The starting design is a nanobody that sits across the β-sheet of its target, small ribosomal subunit protein bS6 from the Microgenomates group. All structures and binding effects described here come from computation, and none has been measured.

Target: MRDYELTLVISPDLGSEETKTLLTKIKKIVEEPKGKVTKTNEWGRKDLAYPIAKKQVGYFVLLEINLPEDQPKEIERKLKLEEGILRFLLVKAEKPASAKVKANKGGENVSQVFK

Starting design: EVQLVESGGGLVQPGGSLRLSCAASGFTVNDYRMAWFRQAPGKEREGVSGIGSFFGLIYYADSVKGRFTISSDNAKNTVYLQMNSLRPEDTAVYYCARKSPSVFDYGNEENVLYWGKGTLVTVSS

The predicted pose of the binder on its target:
């Protein structure tokens, strides 16, 4: 089991209920191979700097998920079949760096230097 | 291993221009959310701009919107920050960052996965 982040760009043409239905279906796709959706972040509608599938807007959702390590390719295969998903990216989750201490090491401007 | 190397900083007069580069290795910049942060002397580090090229996402802080342009070059695995109409208040150390995809807030450095060492930009007469 490993943690992953799944970013989804959902068609802006789906209504609220259609979007909810699609997200429920995506959750089932993750859960079928004994995965878990641990957090859902709906970022909502975002203007695109360039068109995706001829759309100028995308509905963005981030799922934090836990999957068996042999399942990402199968999940991706199933997601490619979903017409309402314009793009997606599934990546391994990584631990964020400590911004207070490690963020300042490269710039010489650490808070402790100015005490 | 992930590395971010900034370059292009220097001394420039007000109204001038600079282009910062962030050369990345160990990952493909197009697949991740990349950002520029800056920290002026005596101030907290703040988000400047962000790019999520695969998803068509670009963001600017209000203080730089219309003056700064973020872009990426997949062939060189490099992110750029074109800074035009520079002002003395733009003086800072500029950092390249790779963010977690789980957060879109480019101004929140708690979700930065990797930092570059920074490059100094000084805007002064």
């Amino acid at each position: 089991m490993r943690d992953y982040e799944l970013t989804l760009v959902i068609s802006p043409d789906l209504g609220s209920e259609e979007t909810k239905t699609l997200l429920t279906k995506i959750k089932k796709i993750v859960e079928e191979p004994k995965g878990k959706v641990t957090k859902t972040n709906e970022w909502g509608r975002k203007d695109l700097a360039y068109p995706i599938a001829k759309k100028q807007v995308g509905y963005f959702v981030l799922l934090e998920i836990n999957l068996p390590e042999d399942q990402p390719k199968e999940i991706e295969r199933k997601l490619k079949l979903e017409e309402g998903i314009l793009r997606f990216l599934l990546v391994k989750a990584e631990k964020p760096a400590s911004a207070k201490v490690k963020a300042n090491k490269g710039g010489e401007n650490v808070s402790q230097v100015f005490k | 291993e992930v590395q971010l190397v900034e370059s292009g900083g220097g001394l420039v007069q007000p109204g001038g221009s600079l282009r910062l580069s962030c050369a990345a290795s160990g990952f493909t910049v197009n697949d991740y959310r990349m950002a520029w942060f800056r920290q002026a002397p005596g101030k907290e580090r703040e988000g400047v701009s962000g790019i999520g090229s695969f998803f068509g996402l670009i963001y600017y802080a209000d203080s730089v919107k219309g003056r700064f342009t973020i872009s990426s070059d997949n062939a060189k695995n490099t992110v750029y920050l074109q800074m035009n109409s520079l002002r003395p208040e733009d003086t800072a150390v500029y950092y390249c960052a790779r963010k977690s995809p789980s957060v879109f807030d480019y101004g929140n450095e708690e979700n930065v996965l990797y930092w570059g060492k920074g490059t100094l930009v000084t805007v002064s007469s």

Residues are numbered sequentially along each chain, not by an antibody scheme. In the binder's CDR2, F54 lies against target R87 and L89, F55 covers target T7, V9, F60, F88 and L89, and the backbone hydrogen-bonds to target A49 and Y50. CDR3 reaches target E5, W43, K46, L62 and E94. Every mutation is in the binder, and each candidate is compared with the current lead, initially the starting design.

Taken on its own, P101L in CDR3 appears binding-neutral in the prediction. Proline rests against target E5, and leucine keeps that contact while reaching L62. The extra reach brings no evident benefit, so proline stays.

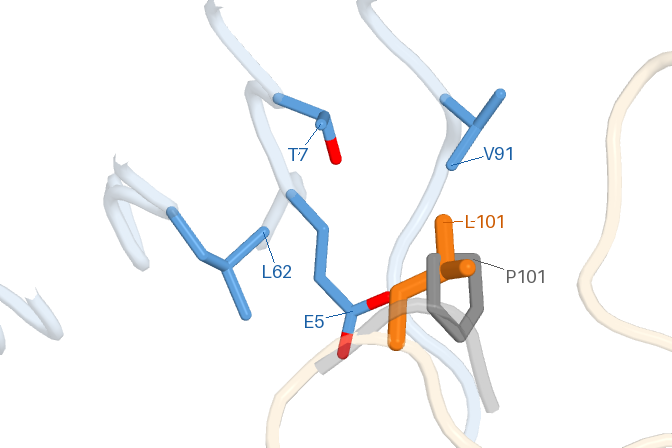
P101L beside target E5, T7, L62 and V91, with the old side chain gray, the new one orange and target residues blue. Here and below, any dashes link polar atoms that lie close in one sampled model; the discussion ignores those that don't recur across predictions.

Once S102R is in the sequence, affinity is expected to be higher. This CDR3 serine hydrogen-bonds to target E5 and lies against L62. Arginine keeps the L62 contact and forms salt bridges with both E5 and E64. A long, positive side chain suits these neighboring acids, which probably explains the gain. This candidate becomes the current lead.

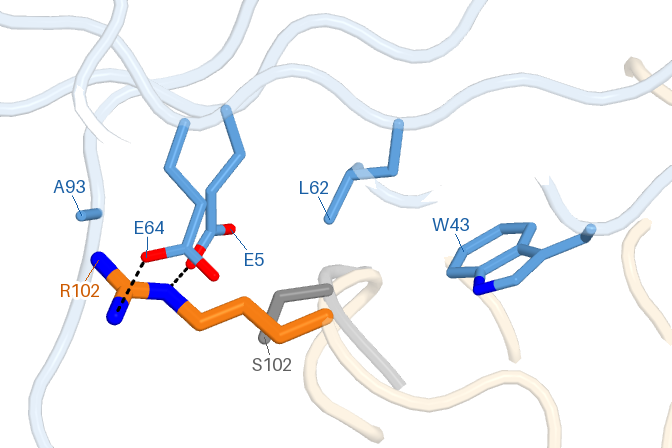
S102R with target E5, W43, L62, E64 and A93.

In this binder, S53A in CDR2 boosts predicted binding. Serine and alanine both hydrogen-bond to target Y50 through their backbone, so the hydroxyl is not needed for that bond. No new contact accounts for the improvement. A53 is carried forward.

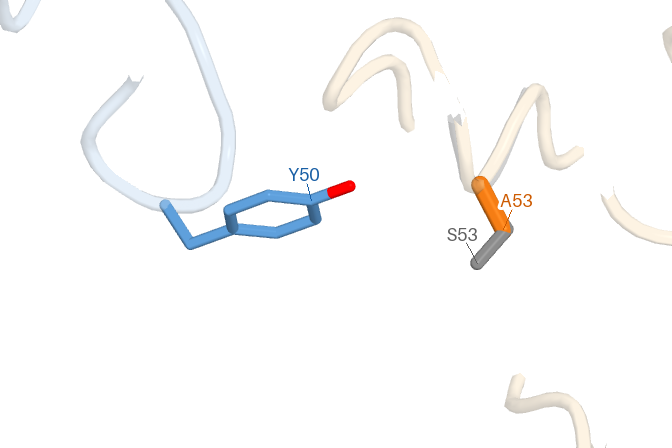
S53A next to target Y50.

With P101L and R102S introduced, modelled affinity falls sharply. Leucine only grazes the sheet around target E5, where proline made firm contact, and serine gives up the salt bridges to E5 and E64. Since P101L was neutral earlier, losing the arginine is the likelier cause. Neither mutation is kept.

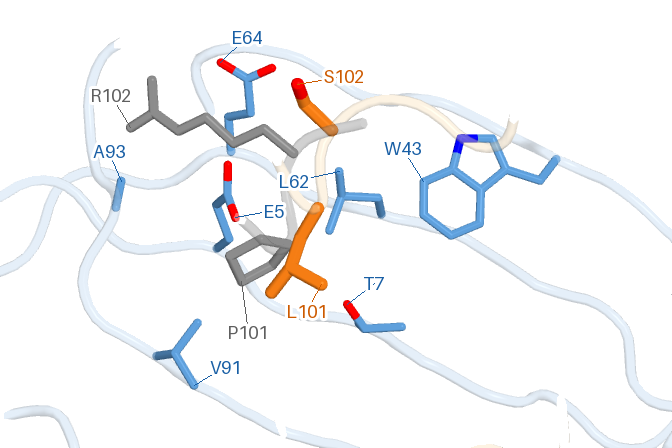
P101L and R102S among target E5, T7, W43, L62, E64, V91 and A93.

V103P makes a much worse binder, by prediction. Both valine and proline at this CDR3 position merely brush target W43, but the binder's neighboring R102 stops packing against target E5. Proline restricts the backbone and removes an amide hydrogen, so it may distort the loop that presents the arginine. Valine stays.

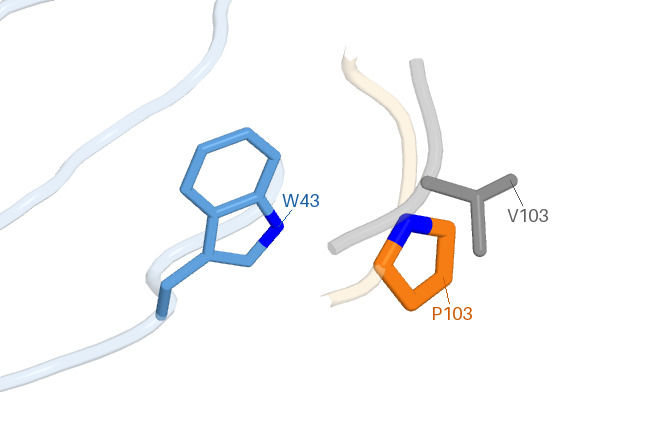
V103P near target W43.

Taken alone, F104L in CDR3 seems to leave computed binding where it was. Leucine lies against target W43 and K46 just as phenylalanine does, suggesting that this spot needs a nonpolar surface but not necessarily a ring. The current lead keeps F104.

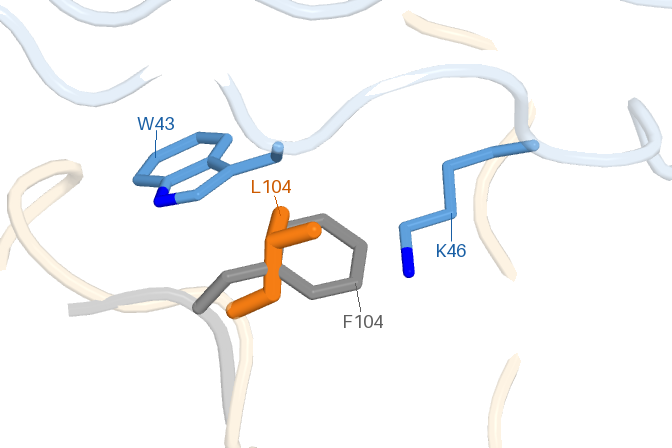
F104L against target W43 and K46.

Once P101G is in place, affinity is predicted to be far lower. Glycine replaces proline's packing on target E5 with a backbone hydrogen bond, and the binder's R102 loses both of its salt bridges. Glycine is more flexible than proline or leucine and may leave the loop too loose to hold the arginine in position. The mutation is dropped.

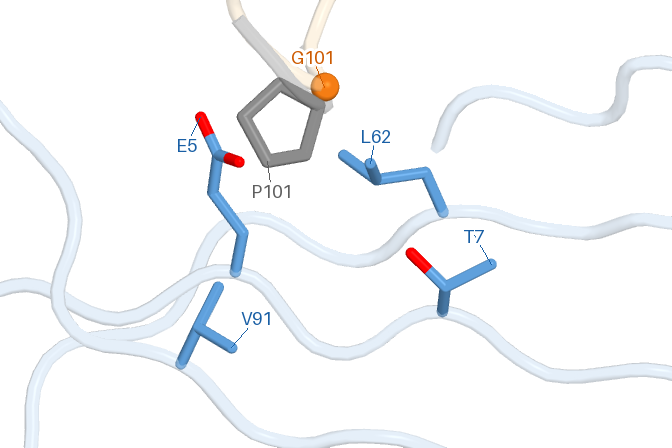
P101G with target E5, T7, L62 and V91.

In this binder, G52W and F54Y, both in CDR2, together boost modelled binding. Glycine has no lasting contact with the target, whereas tryptophan spreads its rings against target T7 and W43. Tyrosine preserves phenylalanine's contacts with target R87 and L89 and adds a hydrogen bond to the F88 backbone. The pose shifts, and the binder's F55 picks up target R87 and F88. Either the added surface or the hydrogen bond could be responsible, and both mutations enter the current lead.

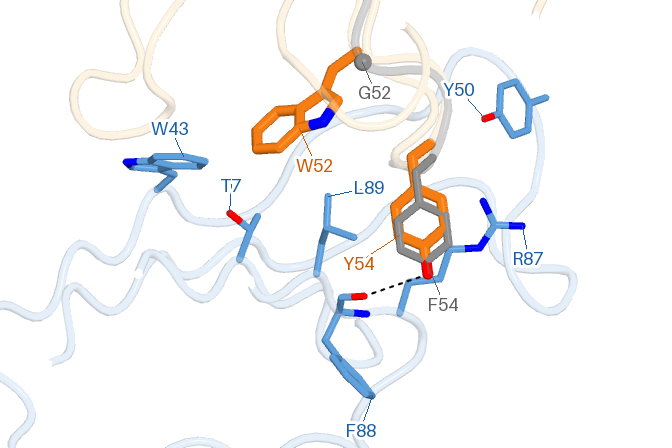
G52W and F54Y with target T7, W43, Y50, R87, F88 and L89.

With Y54R introduced, predicted affinity holds steady. Arginine no longer packs against target R87 as tyrosine does, but it retains the hydrogen bonds to R87 and the F88 backbone, along with the L89 contact. The binder's framework also touches the target's C-terminal end, with no net gain. Tyrosine stays.

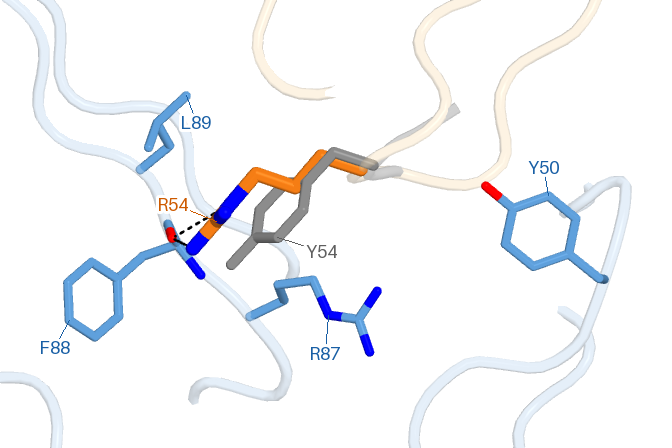
Y54R beside target Y50, R87, F88 and L89.

D31N in CDR1 brings no change in computed binding. Aspartate only skims target L89 in the current lead, and asparagine settles against it more fully. Removing the charge beside this nonpolar residue seems to matter little, and D31 remains.

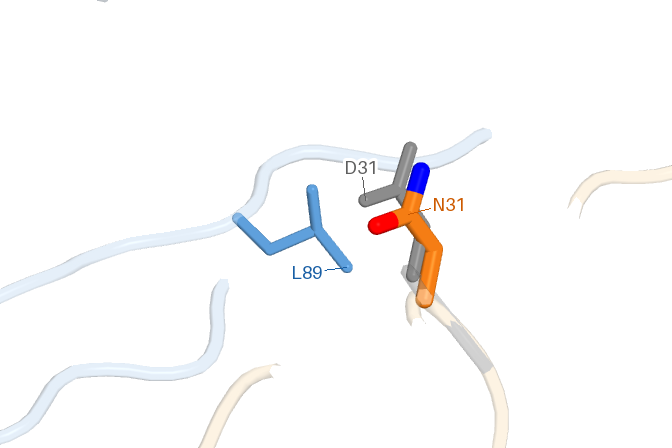
D31N next to target L89.

Taken together, F55N and L113F appear to disfavor binding strongly in the model. F55 spans target T7, V9, F60, R87, F88 and L89, while asparagine reaches only V9 and F60, and the pose shifts. In CDR3, phenylalanine at 113 touches target E94 and P96 just as leucine does. The contacts point to F55N, since a small polar amide is a poor cover for a largely hydrophobic patch, though the pair does not isolate it. Both are discarded.

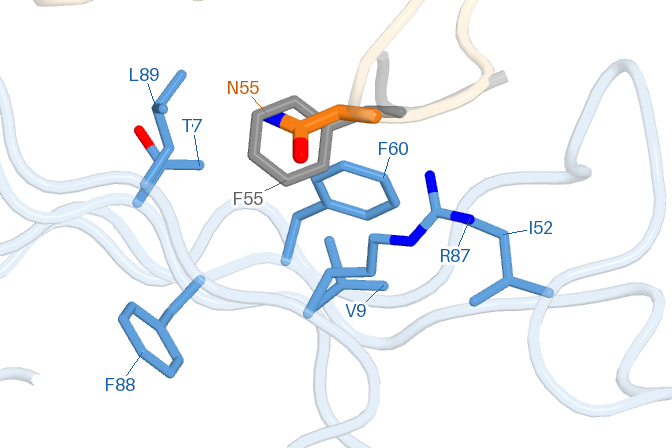
F55N among target T7, V9, I52, F60, R87, F88 and L89.

Once Y54W is in the sequence, affinity is expected to be unchanged. The pose moves, yet tryptophan reproduces tyrosine's contacts with target R87, F88 and L89. Tyrosine, arginine and tryptophan can all donate a hydrogen bond to the F88 backbone, which may be why they fare alike. The current lead keeps Y54.

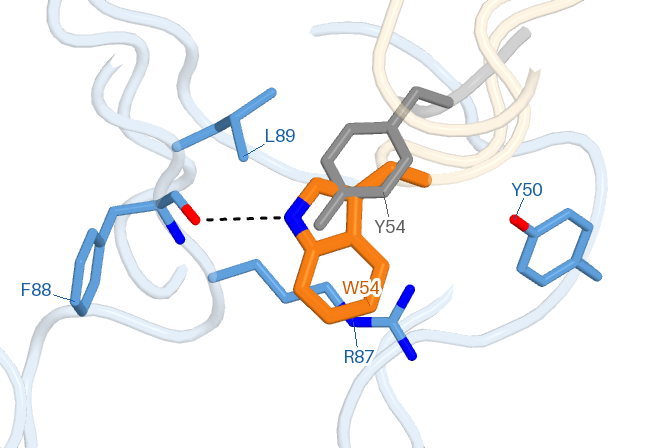
Y54W with target Y50, R87, F88 and L89.

In this binder, A53S with L113F does not alter predicted binding. Serine loses the backbone hydrogen bond that alanine makes to target Y50, while phenylalanine again matches leucine against target E94 and P96. Alanine's earlier advantage is not evident here, or else the two mutations offset each other. L113F is tolerated in this pairing, adding to the suspicion that F55N caused the earlier drop. Neither mutation is adopted.

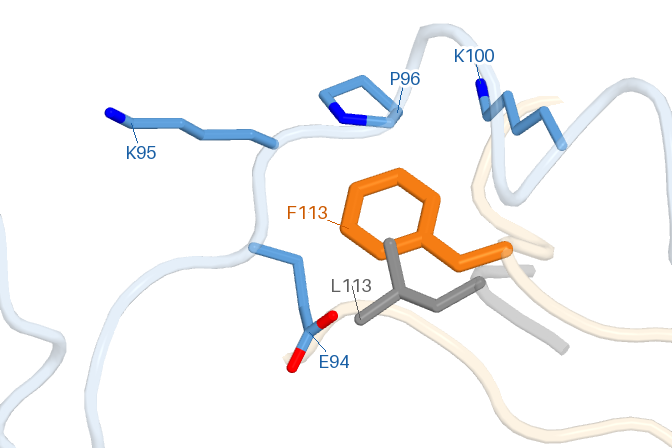
L113F near target E94, K95, P96 and K100.

With G56A and P101L introduced, modelled affinity rises. In CDR2, alanine keeps glycine's backbone hydrogen bond to target A49, loses the one to Y50, and nestles against L48, Y50 and I52, nonpolar surroundings that suit a methyl group. Leucine at 101 makes only glancing contacts where proline pressed on target E5 and L62. The pose shifts, bringing the binder's L113 and Y114 against target A99 and K102, respectively. G56A is the more plausible contributor, but it is not tested alone. Both mutations pass into the current lead.

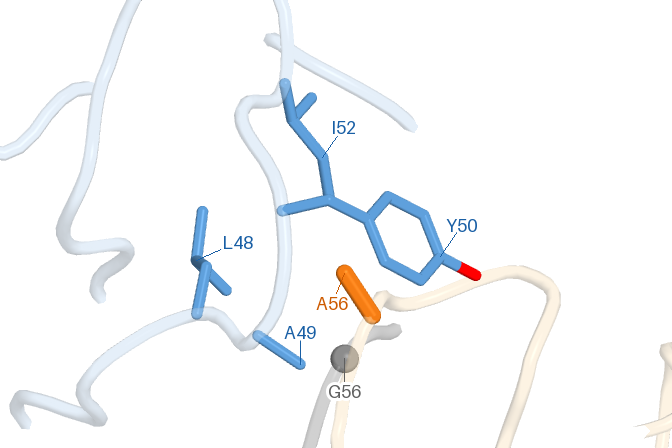
G56A against target L48, A49, Y50 and I52.

E110D in CDR3 yields no change in predicted binding. Neither acid makes a lasting contact with the target, so shortening the side chain has little to affect. Glutamate stays.

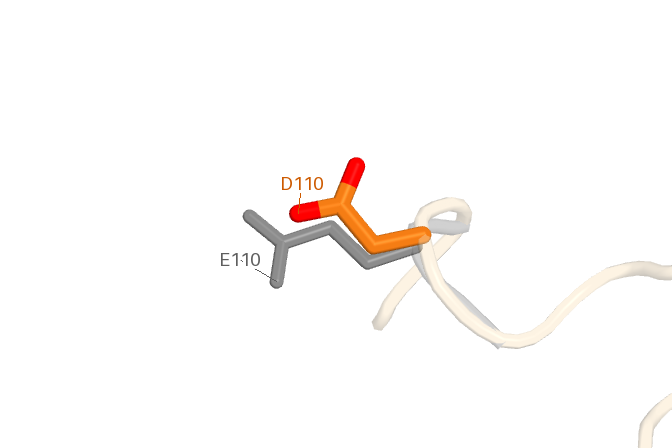
E110D, with the old binder laid onto the new pose and no target residue close enough to draw.

Taken on its own in this newer background, D31N again appears binding-neutral in the model. Aspartate now rests against target L89, and asparagine does the same, so the charge still seems unimportant. D31 is retained.

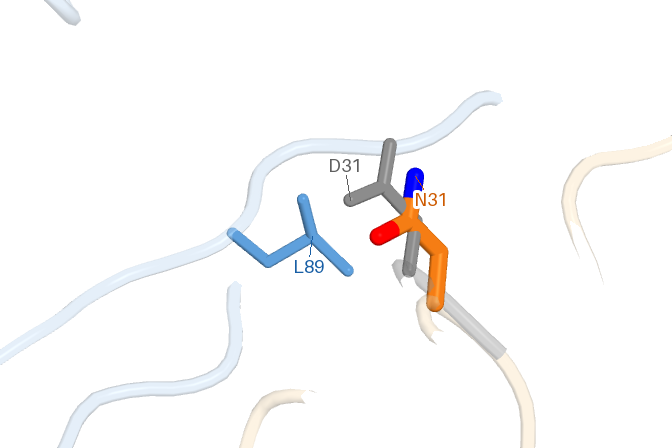
D31N beside target L89.

The best design overall carries G52W, S53A, F54Y, G56A, P101L and S102R. It is predicted to bind far better than the starting design, and its interface is modelled with confidence.

Final design: EVQLVESGGGLVQPGGSLRLSCAASGFTVNDYRMAWFRQAPGKEREGVSGIWAYFALIYYADSVKGRFTISSDNAKNTVYLQMNSLRPEDTAVYYCARKSLRVFDYGNEENVLYWGKGTLVTVSS

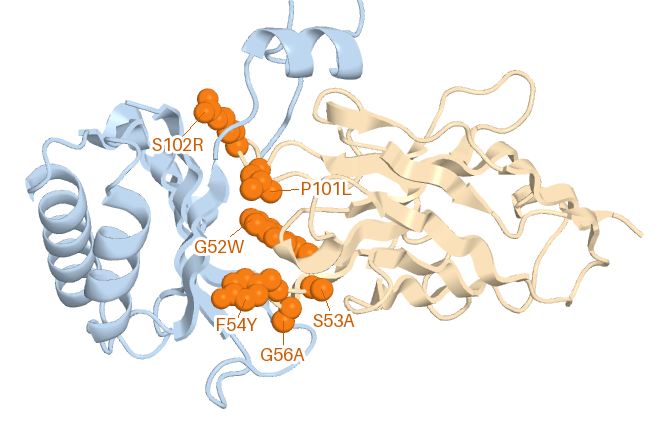
The whole final complex, with the target pale blue, the binder pale orange and side chains that differ from the start as orange spheres.

The predictions favor a binder that covers the target's sheet with nonpolar side chains and meets its acids with positive charge. In CDR2, that means a large hydrophobic residue such as phenylalanine at 55 over target V9, F60 and L89. The favored design also has tryptophan at 52 against target T7 and W43, a hydrogen-bond donor at 54 for the target's F88 backbone, and alanines at 53 and 56 along the target loop around Y50, although the mutations at 52, 54 and 56 gained only in pairs. In CDR3, arginine at 102 is favored for bridging target E5 and E64, while R98 and Y114 hold target E94 and either phenylalanine or leucine at 104 serves against target W43 and K46. Binder positions 31 and 110 tolerate the conservative changes tried. The predictions argue against glycine at 101 and proline at 103, on either side of the arginine, and probably against small polar residues at 55 and 102.